Mutating a minibinder against an aminoglycoside acetyltransferase

Our target is aminoglycoside N(6')-acetyltransferase type 1 from Planctomycetaceae: MEVRQIGQEDRDEWLKLRTRLWPTESGEPMTSASHVTLDNQHAAVFVAEHEGRLVGFAEVSVRAQAEGCRTSPVGYLEGWYVDAANRSSGVGGTLVKAAEDWASQQGCREMASDCVLGNTVGLVAHEHLGYRPTVKSVFLRKSLS

We begin with this 63-residue minibinder: MKFRVVASPRAENYYKVKVIADNGMIQRAVNVVLEKDKPLDVTVRFLADGKPYELRFRLVRVR

In silico complex, binder last:
């Protein structure tokens, strides 16, 4: 099992894996926004390959700031996914480590990420890798019409 | 300095909206509710290169 930076030949498989992480992106015009990630010097994508197939990925960016961080710029784990069959293999941690090393090389001294409130699996996975919650928020609205 | 706005769906009617500088750096990221047929006016404020910026834009669902 190998973790490496994404190549052009990986694009279709990566986009397919992205829809498993974010099902609401399936069939959306925002699929084209993925090209912006690949053509952006302040972003990177790492993929995990096993027997000629992609089994996971991590997307990382450089942000000017992030909630709960004290430095600027900040590396940001934008997306992180591993197929269920490979989750106990340590490949998820290897993907995040690659993203963190990349962010460090970009001059970042902190990494940040976010989880949907109530996603306990995602939160535990981040905490296992040394991330700590900083802010928890609920946004509330009411329509008046 | 020029900025662009990218919106990504994350759940039904919920989008993550990023303000990105020309060099690809994300300046701000916010979560919004964006319903079909209900355009949303958004104002974001941030510092870039020590200067304050205020961007105002309207989000409209294509579908």
């Amino acid at each position: 099992m190998e973790v490496r930076q994404i190549g052009q030949e990986d694009r279709d498989e990566w986009l397919k894996l992205r829809t498993r992480l974010w099902p609401t992106e399936s069939g959306e015009p925002m699929t084209s926004a993925s090209h912006v990630t690949l053509d952006n010097q302040h972003a990177a994508v790492f993929v995990a390959e096993h027997e000629g197939r992609l089994v996971g990925f991590a997307e990382v960016s450089v942000r000017a700031q992030a909630e709960g961080c004290r430095t600027s710029p900040v590396g940001y784990l934008e997306g992180w996914y591993v197929d269920a069959a490979n989750r106990s293999s340590g490949v998820g941690g290897t993907l995040v480590k690659a993203a963190e090393d990349w962010a460090s090389q970009q001059g970042c001294r902190e990494m940040a990420s976010d989880c949907v409130l109530g996603n306990t699996v995602g939160l535990v996975a981040h905490e296992h890798l040394g991330y700590r919650p900083t802010v928890k928020s609920v946004f509330l609205r009411k329509s008046l019409s | 300095m020029k900025f662009r706005v990218v919106a990504s769906p994350r759940a039904e009617n919920y989008y993550k909206v990023k303000v990105i500088a020309d060099n690809g750096m994300i300046q701000r990221a916010v979560n919004v509710v964006l319903e079909k047929d209900k355009p949303l006016d958004v104002t974001v404020r941030f510092l870039a290169d020590g200067k304050p910026y205020e961007l105002r834009f309207r989000l409209v669902r294509v579908r």

The site on the target is mostly loops, including Trp22 to Glu25, Met30, His35, Val36, Asn40 to His42, Ala64, Gln65 and Asp114. Strands supply Ser61 to Arg63, Tyr76 and Glu78, and a helix adds Arg18. From here on I label target residues as such; all others belong to the binder. Every structure and binding effect here is a computed estimate that experiments would have to confirm.

Each variant is made from the best design so far, the incumbent, and compared with it. We start with p.Pro9Asn + p.Ala29Leu, in the first and third strands. The starting design cannot be placed reliably on the target, so there are no old contacts to describe. The pair is computed to be unfavorable. Its placement is also uncertain, which leaves the result unexplained.

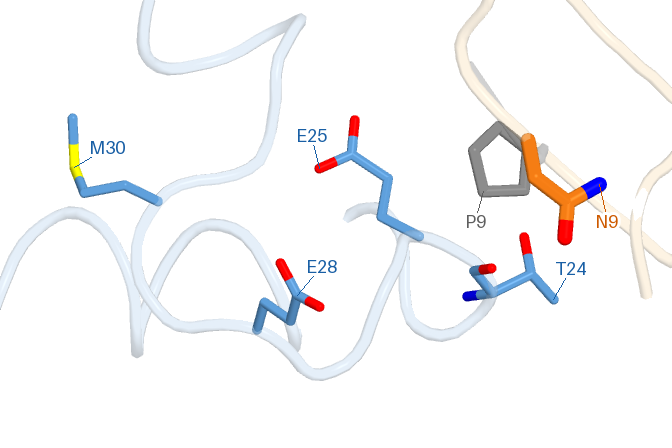
Here is p.Pro9Asn with target Thr24, Glu25, Glu28 and Met30, the old side chain in gray, the new in orange and the target's residues in blue. Here and below, any dashes link polar atoms that lie close in one sampled model; a bond that most other predictions lack is treated as absent in the text.

Again from the unplaced starting design, p.Val17Ala + p.Lys18Tyr changes two neighbors in the second strand. This variant comes out ahead in the prediction and becomes the incumbent. Tyr18 lies against target Glu78 and hydrogen-bonds to it, while Ala17 makes no consistent contact. The tyrosine is the likelier contributor, though neither mutation is tested alone.

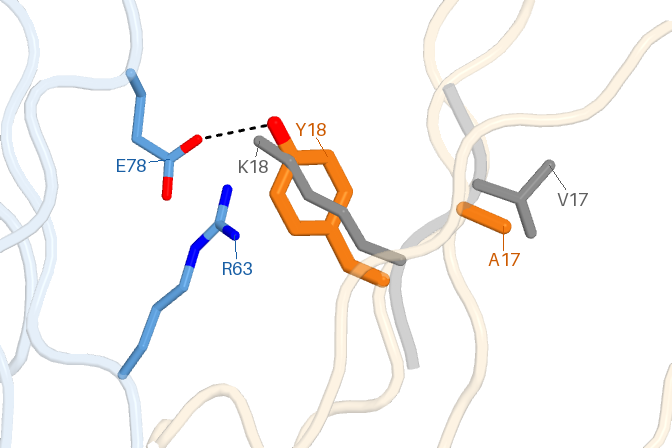
The mutations p.Val17Ala + p.Lys18Tyr appear with target Arg63 and Glu78.

In the third strand, p.Ile26Pro replaces a residue that rests on target Arg63 and shares a backbone hydrogen bond with target Ala64. It is predicted to be deleterious, so Ile26 stays. The binder no longer has a dependable placement, plausibly because proline lacks the amide hydrogen used in strand pairing.

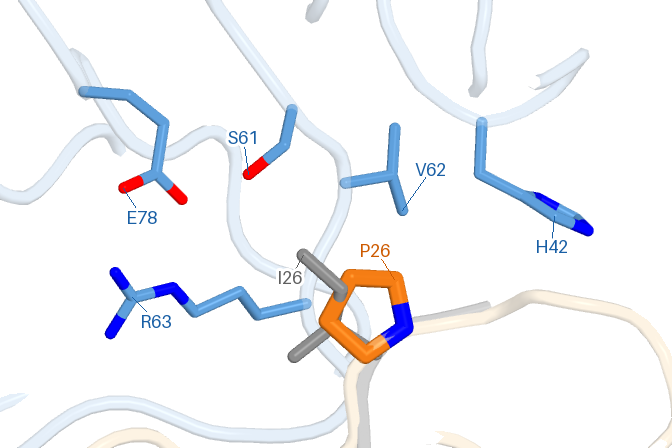
We see p.Ile26Pro with target His42, Ser61 to Arg63 and Glu78.

Next door, p.Gln27Met alters a glutamine that only grazes target Ala64 and Gln65. The mutation is predicted to be neutral and is not kept. Methionine sits more closely against target Ala64, but that contact seems to add little.

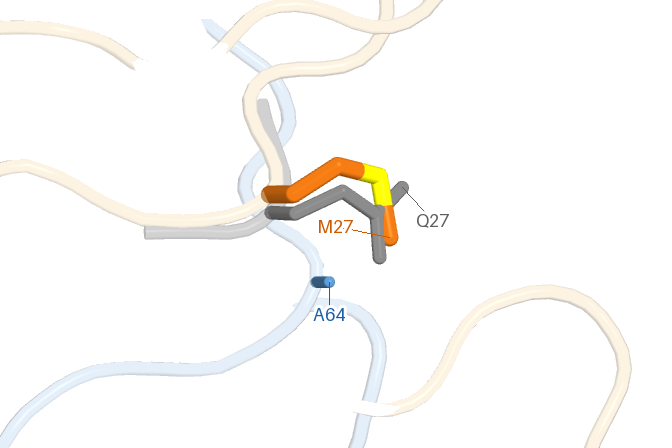
This view shows p.Gln27Met beside target Ala64.

With p.Glu12Pro we move to a loop, where the glutamate brushes target Thr24. The change is predicted to stabilize the complex, and it carries forward. Pro12 itself only skims target Pro23 and Glu25. However, Pro9 now meets target Met30, and both Tyr15 and the Asn13 backbone hydrogen-bond to target Glu25. Meanwhile Met25 leaves target His42, and Glu35 loses a salt bridge to target Arg141. Proline may stiffen the loop while removing a negative charge near an acidic partner.

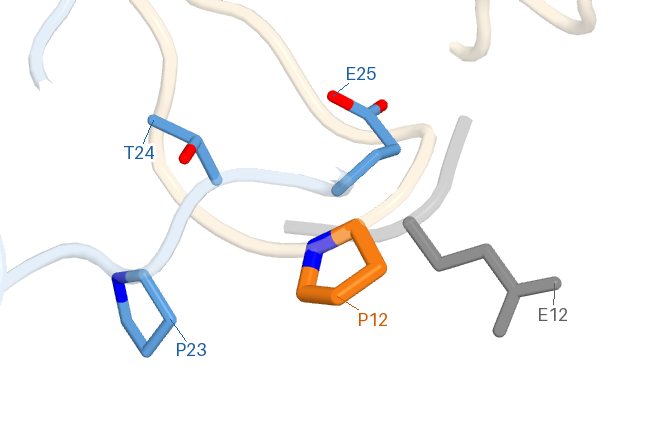
Target Pro23, Thr24 and Glu25 are drawn around p.Glu12Pro.

Now p.Pro12Asn + p.Ala29Lys replaces that lightly touching proline and an alanine at the fringe of target Arg63. The variant comes out far behind in the prediction, with no reliable placement. A looser loop or repulsion between lysine and arginine could be responsible.

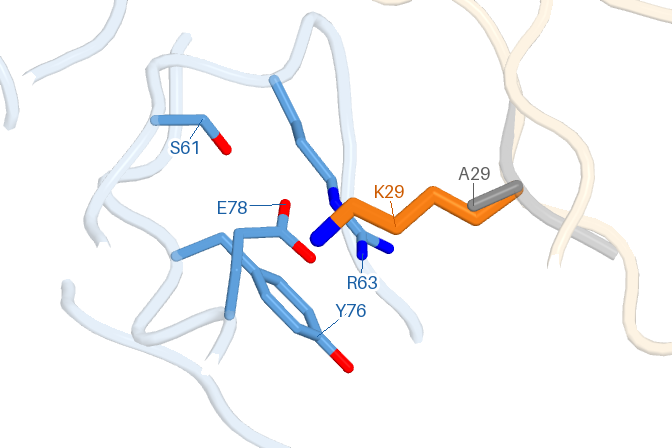
With the variant laid onto the earlier design's pose, p.Ala29Lys appears near target Ser61, Arg63, Tyr76 and Glu78.

The mutation p.Tyr15Glu removes a second-strand ring that leans on target Glu25 and hydrogen-bonds to it. This is computed to be unfavorable. Glu15 finds no lasting partner, and contacts disappear between Pro9 and target Thr24, Asn13 and target Glu25, and Ile20 and target Val36. Losing the tyrosine probably matters, and bringing two carboxylates together may add to the cost.

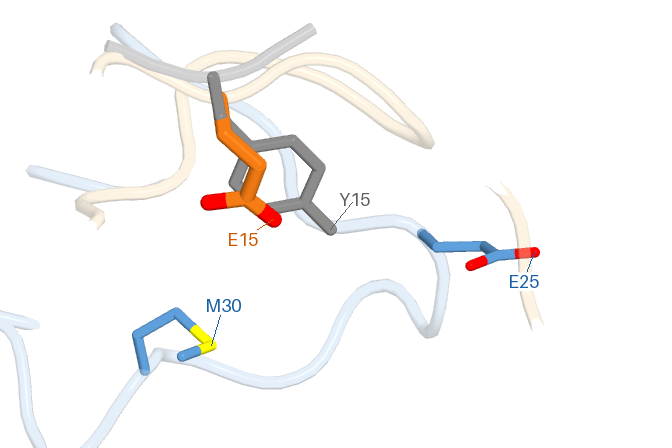
Here p.Tyr15Glu is shown with target Glu25 and Met30.

The same tyrosine changes in p.Ala11Phe + p.Tyr15Arg + p.Arg61Ala. Ala11 lightly touches target Pro23 and Glu25, and Arg61 forms a salt bridge with that glutamate. The combination is predicted to destabilize the complex. Phe11 and Arg15 make only glancing contacts, and Ala61 makes none that persist. Pro9 and Asn13 lose the same partners as before, although Glu35 regains target Arg141. Positive charge does not appear to replace the tyrosine's fit, but the accompanying mutations cloud that reading.

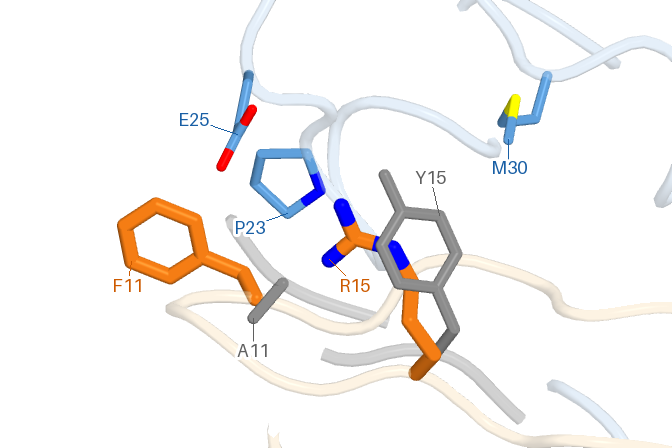
The pair p.Ala11Phe + p.Tyr15Arg is drawn with target Pro23, Glu25 and Met30.

Consider p.Ala7Ser + p.Asn23Tyr + p.Ile26Tyr. All three original residues make backbone hydrogen bonds: Ala7 to target Ser32, Asn23 to target Gln41 and His42, and Ile26 to target Ala64. The set is predicted to be strongly deleterious. No clear binding mode remains, perhaps because two bulky rings crowd a region where the chains approach closely.

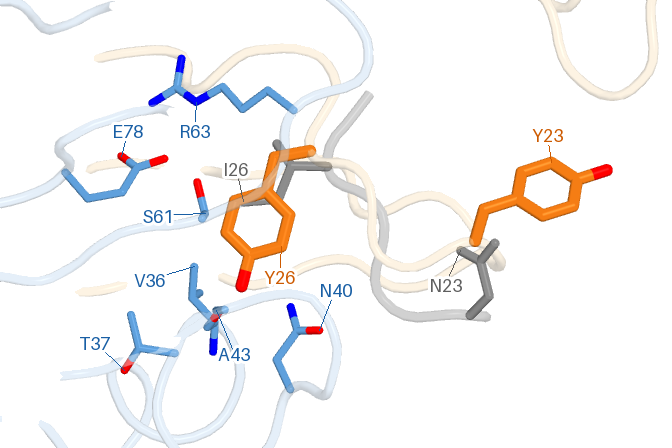
Overlaid on the earlier design's pose, p.Asn23Tyr + p.Ile26Tyr is shown with target residues including Val36, Asn40, Arg63 and Glu78.

In the first strand, p.Ser8Trp replaces a serine hydrogen-bonded to target Arg18. It comes out behind in the prediction. Tryptophan reaches target Met30 and Val36, but the serine's bond is gone, as are the contacts of Pro9 with target Thr24 and Tyr15's hydrogen bond to target Glu25. The added nonpolar surface apparently cannot repay those losses.

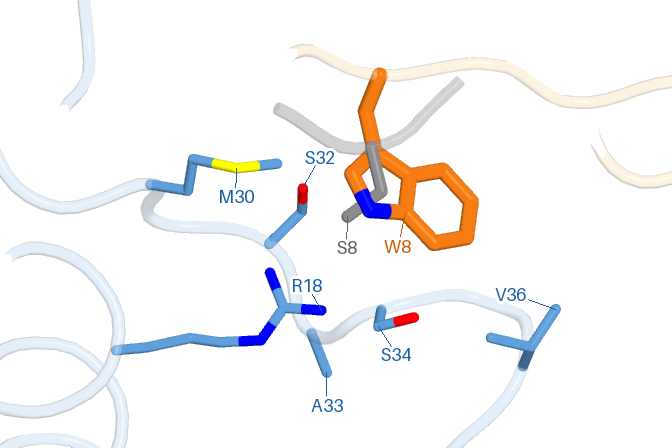
Target Arg18, Met30, Ser32 and Val36 are among the residues around p.Ser8Trp.

With p.Val6Ser + p.Tyr15Lys, we change a valine nestled against target Ser32 and Val36, along with the tyrosine on target Glu25. The result is computed to be highly unfavorable, and the binder's position becomes uncertain. Lost packing at either site could explain it.

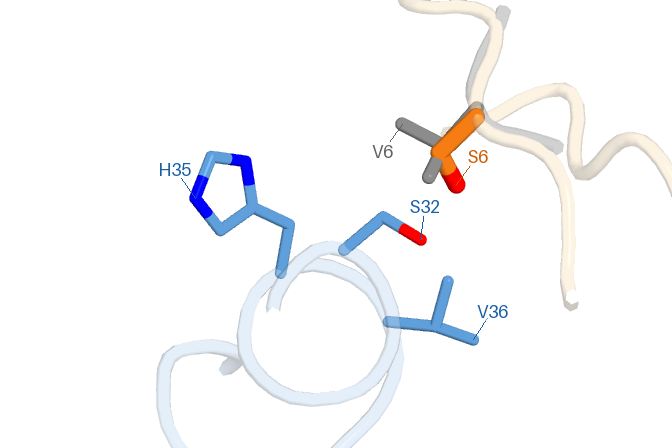
Here p.Val6Ser, superposed on the earlier design's pose, appears with target Ser32, His35 and Val36.

Take p.Arg10Val + p.Gly24His + p.Gln27Ile. Arg10 lies on target Trp22, close to the like charge of target Arg18. The Gly24 backbone bonds to target Asn40, and Gln27 grazes target Ala64 and Gln65. These mutations are predicted to destabilize the complex severely, leaving no trustworthy placement. Losing arginine's contact with the aromatic ring, or glycine's backbone freedom, may be the cause.

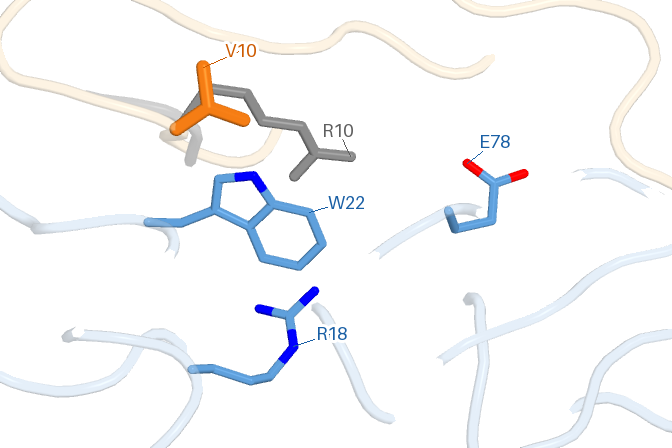
This close-up shows p.Arg10Val with target Arg18, Trp22 and Glu78.

Two arginines change in p.Arg28Gln + p.Arg61Tyr, the first just reaching target Gln65 and the second salt-bridged to target Glu25. The variant comes out level in the prediction, so the incumbent stands. Gln28 remains peripheral, Tyr61 rests against target Glu25, and Met25 regains target His42. This packing may offset the missing salt bridge.

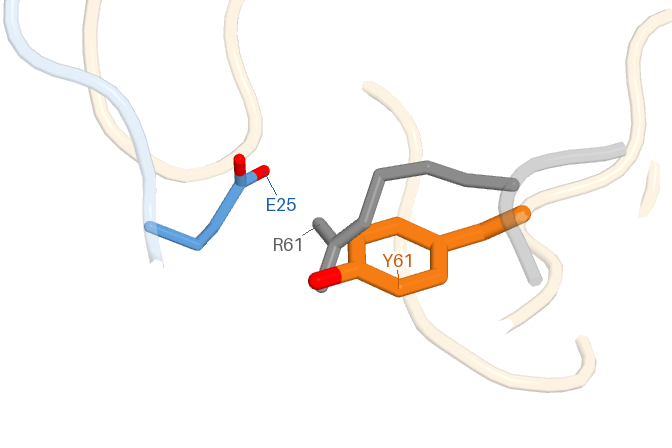
We see p.Arg61Tyr next to target Glu25.

In p.Ala7Val + p.Met25Leu, the original alanine has a backbone bond to target Ser32, and the methionine covers target Val62, Arg63 and Ala64. The pair is predicted to be beneficial, and both are retained. Leu25 covers the same residues, while Val7 only brushes target Ala33. The contacts offer no clear explanation, though valine's preference for strands or leucine's lower flexibility might help.

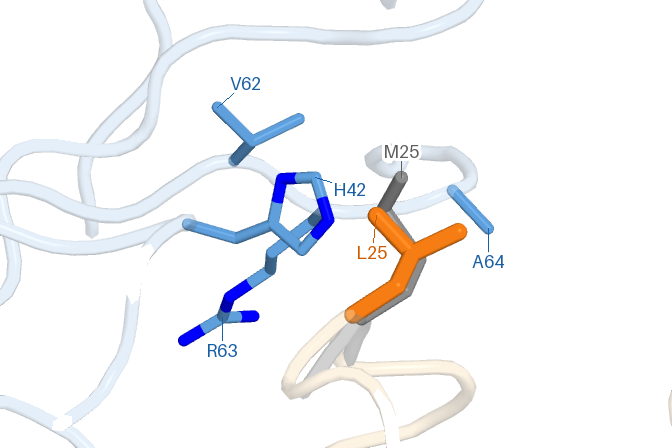
Target His42, Val62, Arg63 and Ala64 frame p.Met25Leu.

Back in the second strand, p.Lys16Arg replaces a lysine that bridges to target Asp114 near the positive target Arg63. This is computed to be favorable and joins the incumbent. Arg16 is still near that like charge but now pairs with both target Glu78 and Asp114, and Arg10 also gains a bridge to target Asp114. Arginine's broad guanidinium group probably spans the two acids better than lysine's single amine.

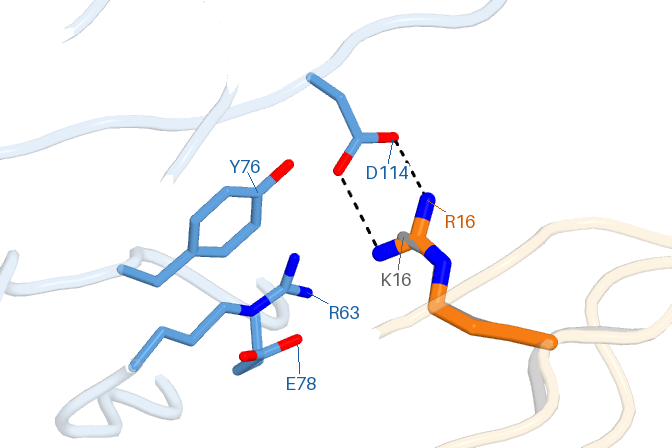
Here is p.Lys16Arg among target Arg63, Tyr76, Glu78 and Asp114.

Now take p.Met1Gln + p.Ala11Gly + p.Ile20Met. Met1 has no regular partner, Ala11 skims target Pro23, and Ile20 sits against target Val36. The trio comes out ahead in the prediction and is adopted. Gln1 remains unengaged, Gly11 brushes target Trp22 and Pro23, and Met20 grazes target His35 and Asn40. Pro9 leaves target Thr24, while target Glu25 loses its bond from Asn13 and its packing with Arg61. These thinner contacts do not account for the gain.

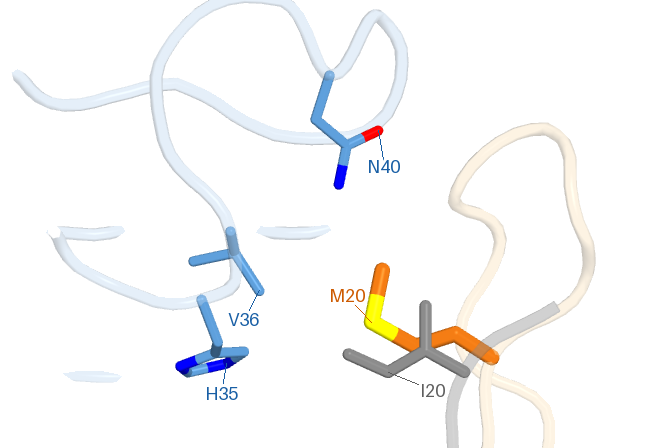
The mutation p.Ile20Met is drawn with target His35, Val36 and Asn40.

The variant p.Ala21Asp + p.Arg28Asp + p.Leu47Phe changes three strand residues that have no persistent target contact in the incumbent. It is predicted to be neutral and is set aside. Only Asp28 reaches the target, lightly, at its Gln65. Pro9 gains a backbone bond to target Arg18 while Arg10 loses its bridge to target Asp114, changes that may cancel.

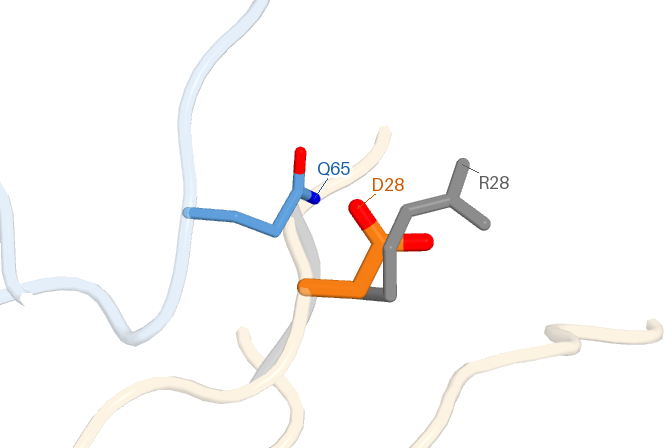
This view places p.Arg28Asp beside target Gln65.

The best design therefore carries p.Met1Gln + p.Ala7Val + p.Ala11Gly + p.Glu12Pro + p.Lys16Arg + p.Val17Ala + p.Lys18Tyr + p.Ile20Met + p.Met25Leu. It comes out far ahead of the start in the prediction, with a confidently modelled interface.

Its sequence is: QKFRVVVSPRGPNYYRAYVMADNGLIQRAVNVVLEKDKPLDVTVRFLADGKPYELRFRLVRVR

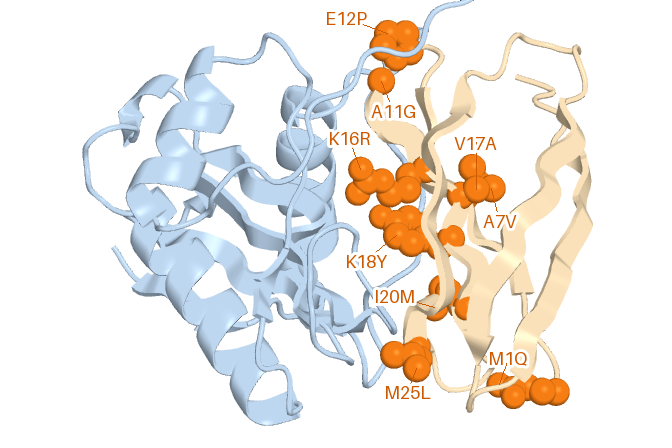
The whole final complex shows the target in pale blue and the binder in pale orange, with side chains that differ from the start as orange spheres.

So what does this target want? The predictions favor arginines at binder positions 10 and 16 for the acidic patch of target Glu78 and Asp114, with Tyr18 hydrogen-bonding to target His35 and Glu78. They favor aliphatic side chains at 25 and 26 along target Val62 to Ala64, where the Ile26 backbone pairs with the target's, and Gly24 beside target Asn40. In the first strand, nonpolar Val6 and Pro9 meet target His35 and Met30, and small, polar Ser8 bonds to target Arg18. Pro12 and Arg61 engage target Glu25, though tyrosine seems tolerated at 61. Among the gains, only Pro12 and Arg16 are isolated by single mutations.

The predictions disfavor proline at 26, tryptophan at 8 and glutamate at 15. Every variant that replaces Tyr15 falls behind, so it looks worth keeping even though it is not among the final model's main contacts. More tentatively, since these mutations come in groups, they argue against bulky rings at 23, 24 and 26 and against shortening the side chains at 6 and 10.